The target was a Penicillium protein containing an aminoglycoside phosphotransferase domain, and the sequence used may represent only one domain of it.

Target sequence: MTKFSSIAENLPDESVREMNFLDSSFFKEPSKSLPTPAQVRALSTDIHANPQPQPVVFEECEVFVKFGPYVTVAEAQCLWMIKRTFGNEIPVPEIFGWRVDEENYVFLYMELIQGQTLQDGWNELDS

Starting binder, a 65-residue minibinder: MSVEEEIDKIMDKLEKSRKDRNNSKGREEYRTGMSELLALVSQPGGLDDSDYAYLLKKLKKLAKN

The two are predicted to dock like this:
Amino acid sequence: MTKFSSIAENLPDESVREMNFLDSSFFKEPSKSLPTPAQVRALSTDIHANPQPQPVVFEECEVFVKFGPYVTVAEAQCLWMIKRTFGNEIPVPEIFGWRVDEENYVFLYMELIQGQTLQDGWNELDS
Amino acid sequence: MSVEEEIDKIMDKLEKSRKDRNNSKGREEYRTGMSELLALVSQPGGLDDSDYAYLLKKLKKLAKN
Repeated sequence: MTKFSSIAENLPDESVREMNFLDSSFFKEPSKSLPTPAQVRALSTDIHANPQPQPVVFEECEVFVKFGPYVTVAEAQCLWMIKRTFGNEIPVPEIFGWRVDEENYVFLYMELIQGQTLQDGWNELDS
Repeated sequence: MSVEEEIDKIMDKLEKSRKDRNNSKGREEYRTGMSELLALVSQPGGLDDSDYAYLLKKLKKLAKN
């Protein structure tokens, strides 16, 4: 086996419409599934009125979902690379996966971090 | 400065300082570059698709070294 098992060689394939990062902390429990785009859309009241819809939080599974017509999978790939390259030295959220739905909206699923929502940011949780 | 120029500045700093962490200046520049990278990807409005593609190319280069 060569020593070329680099982060770049394992880059998530951008053409996949339903990506699960199975090595992420979310999927340590194999029975877990990411919320669907339909579930995300049901919680968004402004997706059709706002070209930059507000992110949706699923507190029970601790997932933050960024989505919209201008969101791209390249952002997920960048977050994946940054986390793997720098580890905890840069507090970027861990990316769990993505979905591209029938309207070609991209849904990015990531770690819920303190201060990612306006409410959490204003309340400042100790850590 | 354009977004691509900002990406170049940050990634060049990280690439060079990653190899020169034997001293406090190199380590400081590395941490500064990481902070700048975080700010870049966290900014409101975000980066457009071409900016993310450019950043991804630079991240791939850094990760190979």

The site was largely hydrophobic. It ran along a helical stretch of the target bearing A74, E75, Q77, C78, M81, I82 and F86, flanked by loop residues T72 and E89 to V92, with A8 and L11 alongside. The binder met it mainly with helices 2 and 3. All structures and outcomes described here were computed, and none was measured experimentally. Each mutant was compared with the template, meaning the best design up to that point.

## Mutant 1

The replacement L62→Q had a negative predicted effect. In binder helix 3, L62 had rested against target F86, whereas glutamine kept no lasting contact. A polar amide was probably a poor partner for the aromatic ring.

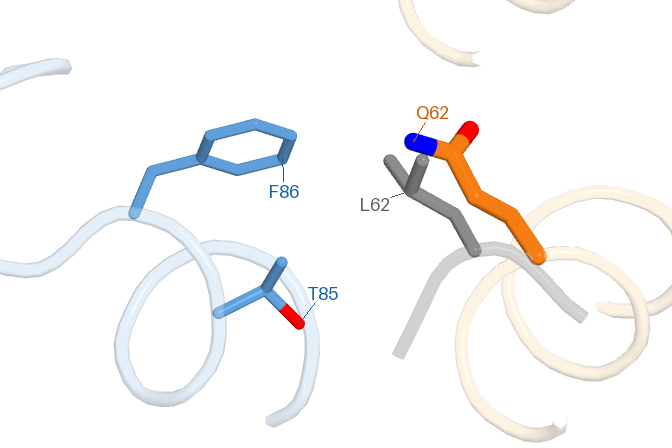
Binder L62→Q beside target T85 and F86, with the old side chain in gray, the new one in orange and target residues in blue. Each close-up shows one of several predicted models, with close polar atoms joined by dashes; the discussion ignores those that don't recur across predictions.

## Mutant 2

For K60→I, the predicted effect was positive, and the mutant became the template. The lysine, in helix 3, had lain against target A8, while isoleucine only grazed A8, L11 and M81. Removing a charge beside these nonpolar residues may have helped, although such light contacts did not fully explain the gain.

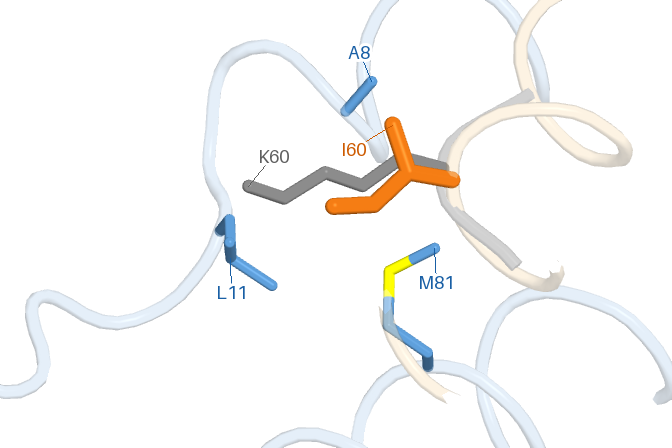
Binder K60→I with target A8, L11 and M81.

## Mutant 3

V41→P + L59→M + A63→S had a strongly negative predicted effect. In the template, V41 of helix 2 had brushed target I82 and V92, while in helix 3 L59 had covered C78, M81 and I82, and A63 had met I7. The mutant could not be placed reliably on the target. Proline may have disrupted helix 2, but no replacement could be blamed individually.

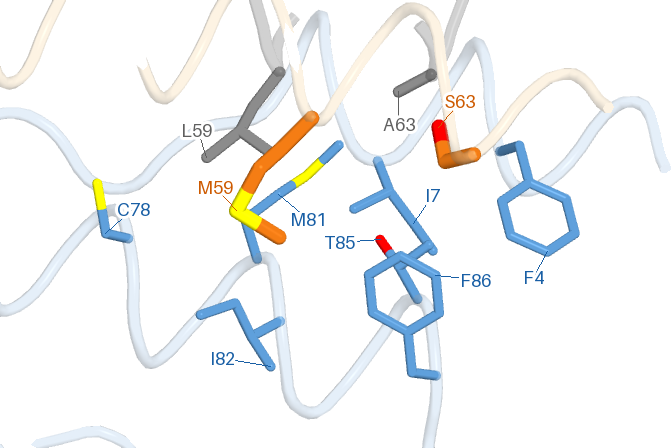
Binder L59→M and A63→S with target F4, I7, C78, M81, I82, T85 and F86.

## Mutant 4

The predicted effect of L38→F + A63→F + K64→I was strongly negative. F38, in helix 2, retained the leucine's contacts with target I90, P91 and V92. In helix 3, F63 reached beyond I7 to M81, R84 and T85, while I64 lost the lysine's contact with A8. Crowding by the rings and the change at the helix end were both possible causes.

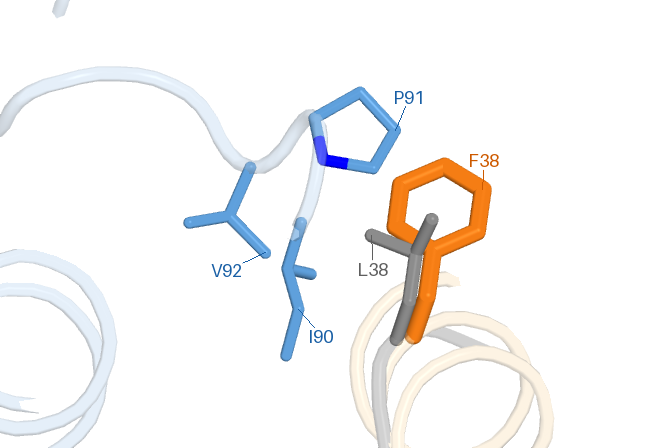
Binder L38→F with target I90, P91 and V92.

## Mutant 5

With M34→Y, the predicted effect was negative by a wide margin. The methionine, in helix 2, had fitted against target F86, E89 and I90, and with tyrosine no dependable binding arrangement emerged. This spot, where the target helix gave way to a loop, may have suited a slender, flexible chain better than a rigid ring.

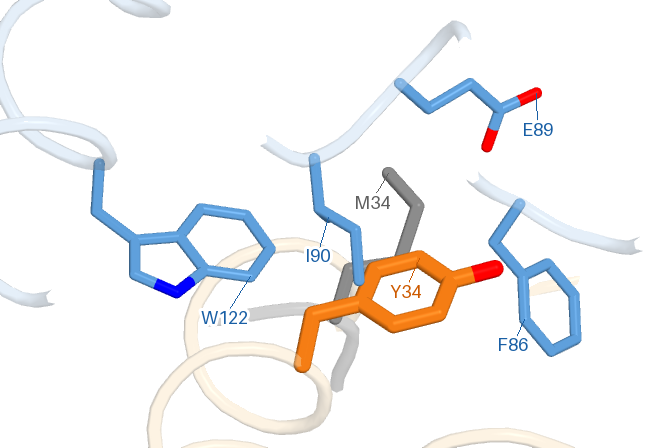
Binder M34→Y with target F86, E89, I90 and W122.

## Mutant 6

L37→F also had a large negative predicted effect. From helix 2, the leucine had bridged target I82, F86 and I90. Phenylalanine kept I82 and I90 but lost F86, and a new hydrogen bond from binder Y30 to target E89 did not compensate. Since both side chains were hydrophobic, shape was the likelier problem.

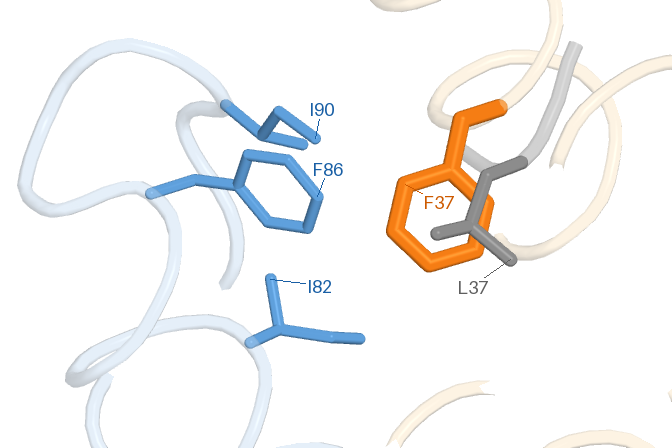
Binder L37→F with target I82, F86 and I90.

## Mutant 7

The predicted effect of N23→S was neutral, and the template was retained. Neither side chain at this binder loop position made sustained contact with the target, so exchanging small polar residues presumably mattered little.

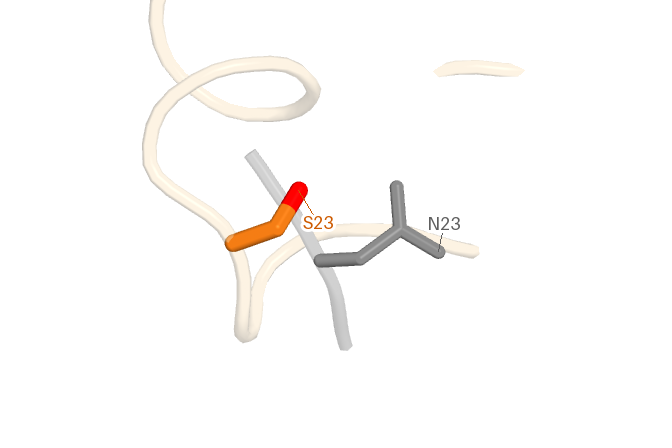
Binder N23→S, with no target residue near enough to draw.

## Mutant 8

A63→I produced a strongly negative predicted effect. Alanine, near the end of helix 3, had touched target I7, and isoleucine added F4, A8, M81 and T85. Binder L56 also gained M81, but L62 lost F86. The branched side chain may have wedged the helix end out of position. Here a wider set of contacts did not make a better design.

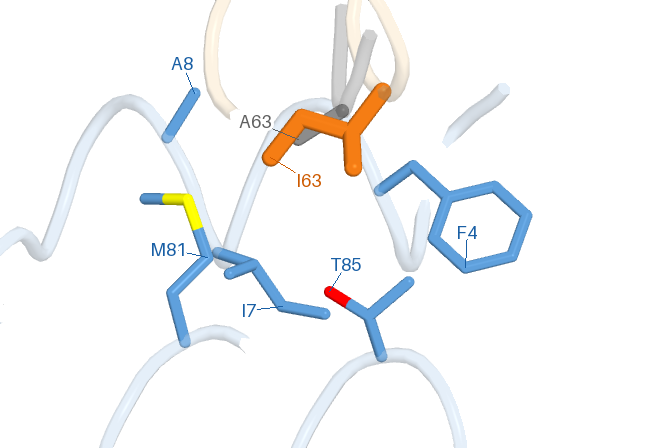
Binder A63→I with target F4, I7, A8, M81 and T85.

## Mutant 9

For L59→E, the predicted effect was negative. The leucine in helix 3 had covered target C78, M81 and I82, whereas glutamate lay against M81 and hydrogen-bonded to the I82 backbone. In helix 2, L37 and L38 lost target I90, and L38 exchanged P91 for P93. Binder R21 gained a salt bridge to target E89, which Y30 also touched. These gains probably could not repay the cost of placing a carboxylate on a hydrophobic patch.

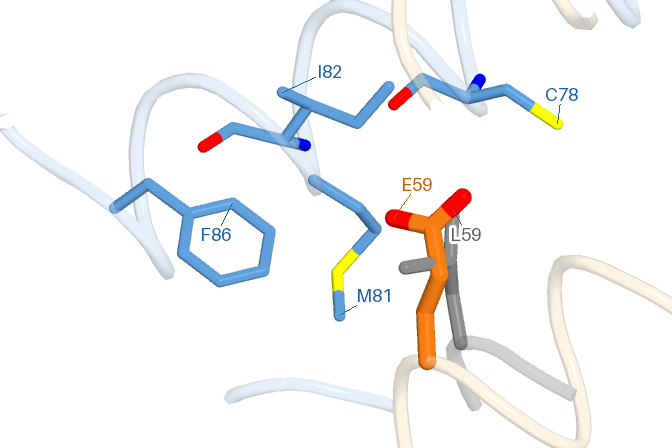
Binder L59→E with target C78, M81, I82 and F86.

## Mutant 10

The predicted effect of L14→M was strongly negative. Both residues reached from helix 1 to target F86, but in the mutant binder Y30 lost its contact with that ring. Leucine may have helped organize the side chains around F86, though the contacts explained little of so large a decline.

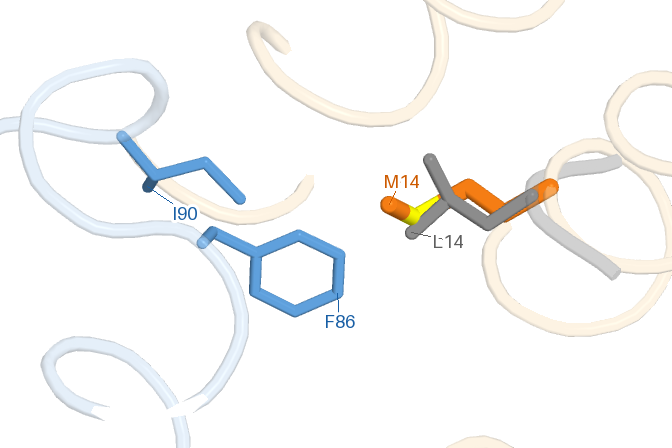
Binder L14→M with target F86 and I90.

## Mutant 11

Together, L38→F + L56→I + L62→Q had a large negative predicted effect. F38 kept target V92 but traded I90 and P91 for L118. I56, in helix 3, preserved the leucine's contacts with L11, Q77 and C78, while Q62 only skimmed T85 and F86.

Elsewhere, binder M34 lost target F86, L37 lost I90 and L59 lost C78, although V41 settled against I82, and R21 and Y30 made polar contacts with E89. L62→Q had been unfavorable alone and may have contributed, but the other replacements were not isolated.

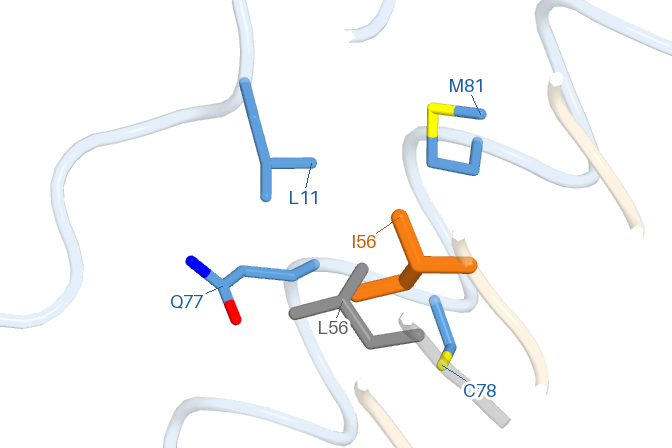
Binder L56→I with target L11, Q77, C78 and M81.

## Mutant 12

D12→N was neutral in its predicted effect and was not carried forward. Neither residue at this helix 1 position engaged the target consistently, suggesting that the charge was dispensable. A new contact between binder S42 and target L118 brought no evident benefit.

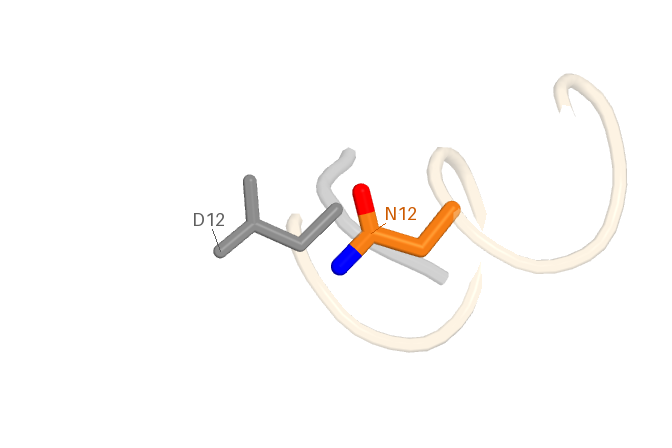
Binder D12→N, with no target residue within drawing range.

## Mutant 13

With R18→M, the prediction was essentially unchanged, and the template stayed. Arginine, in helix 1, had grazed target F4, and methionine instead grazed F86. Binder Y30 gained packing and a hydrogen bond with target E89, while L37 lost F86. These changes may have offset one another.

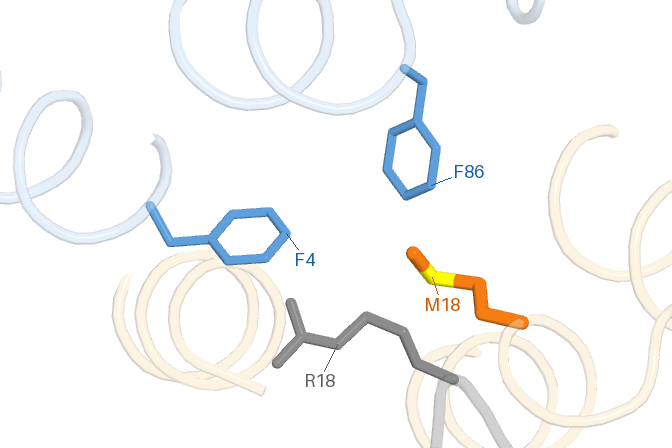
Binder R18→M with target F4 and F86.

## Mutant 14

L55→I had a negative predicted effect. Leucine had sat against target C78 from helix 3, but isoleucine scarcely reached it, and the binder shifted on the target. Binder L14 and L37 lost target F86, and L37 also lost I90. In exchange, V41 met C78, L59 met F86, and S42 made a backbone hydrogen bond with K66. Branching closer to the backbone may have changed how the helix seated itself.

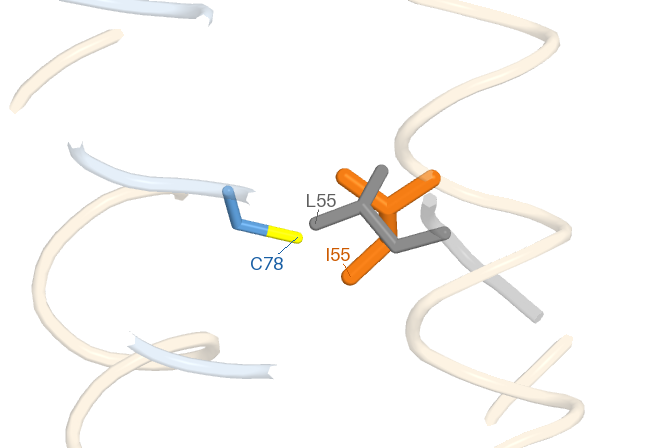
Binder L55→I with target C78.

## Mutant 15

For K64→L, the predicted effect was strongly negative. Both side chains lay against target A8 at the end of helix 3, so the contacts offered no explanation. Lysine may have suited this terminal position because its charge favors solvent and complements the helix dipole. That would also fit the decline of the earlier mutant containing K64→I.

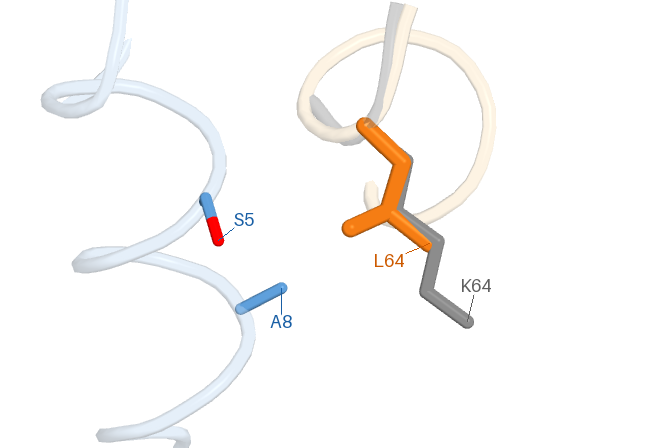
Binder K64→L with target S5 and A8.

## Mutant 16

The predicted effect of Y52→W was positive, and this mutant became the template, carrying I60 with it. Tyrosine, in helix 3, had covered target A74, E75 and C78 and hydrogen-bonded to E75. Tryptophan covered the same residues without that bond. Its broader ring probably made better use of the surface around the small A74 and C78 side chains.

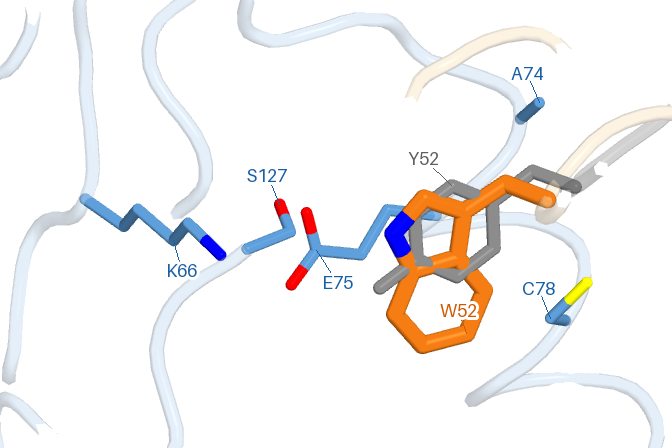
Binder Y52→W with target K66, A74, E75, C78 and S127.

## Mutant 17

S35→R had no appreciable predicted effect and was not kept. Although it lay in helix 2 next to the interface residue M34, neither serine nor arginine held a contact with the target. The added charge presumably remained in solvent.

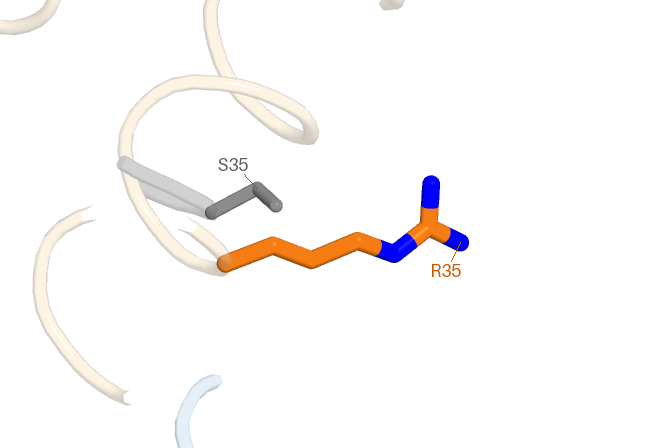
Binder S35→R, with no target residue close enough to show.

## Mutant 18

M34→K + D49→P + L62→Y had a positive predicted effect and became the template. K34 preserved the methionine's contacts with target F86, E89 and I90 and added a salt bridge to E89, to which binder Y30 also formed a hydrogen bond. Unlike the tyrosine tried there, lysine offered a slender nonpolar stem with a complementary charge at its tip.

P49 kept the aspartate's contact with target T72 and lay early in helix 3, where proline is often tolerated. Y62 retained F86 and added T85, supplying a nonpolar face that glutamine had lacked. Each was a plausible contributor, but none was tested alone.

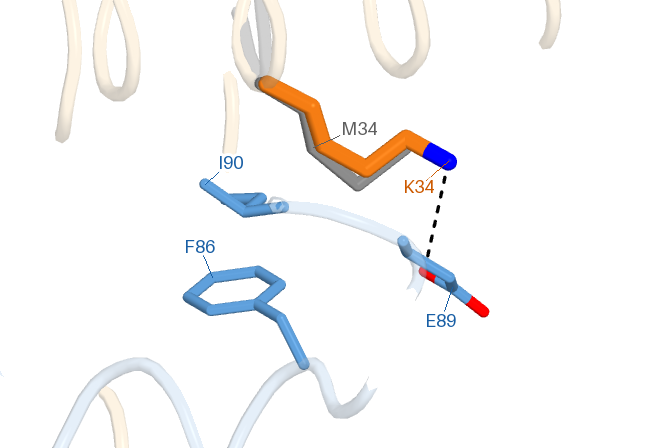
Binder M34→K with target F86, E89 and I90.

## The final design and what the target favored

The best design overall was mutant 18, which differed from the start by M34→K + D49→P + Y52→W + K60→I + L62→Y. It was predicted to be far better than the starting binder, with a confidently modelled interface.

Final binder: MSVEEEIDKIMDKLEKSRKDRNNSKGREEYRTGKSELLALVSQPGGLDPSDWAYLLKKLIKYAKN

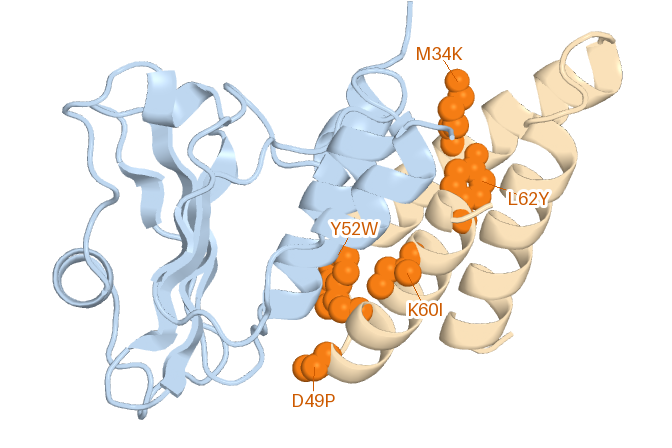
The final complex, with the target in pale blue, the binder in pale orange and side chains differing from the start as orange spheres.

The predictions favored a closely fitted hydrophobic interface. On helix 3, this meant tryptophan at 52 over target A74, E75 and C78, and leucines at 55, 56 and 59 around C78, extending to L11, M81 and I82. Isoleucine was preferred to lysine at 60, despite making little contact. Position 62 suited leucine or tyrosine against F86, and proline at 49 was compatible with T72. The helix end did best with the small A63, which finally met F4 and formed a backbone hydrogen bond with S5, and with K64 beside A8.

On the other side of the site, binder L14, L37, L38 and V41 together covered target I82, F86, I90 and P91. Position 34 favored a long, flexible side chain, and the best design paired K34 and Y30 with E89. Contacts with E89 also appeared in poorer mutants, however, and did not make up for disrupted packing. Positions 12, 18, 23 and 35 tolerated the replacements tried.

The predictions argued against aromatic rings at 34 and 37, and less certainly at 38, where phenylalanine appeared only in combinations. They also disfavored added bulk at 63, glutamate at 59, glutamine at 62 and a hydrophobic residue at 64. Even the conservative L14→M and L55→I were unfavorable, suggesting that side-chain shape mattered at this site as well as hydrophobicity.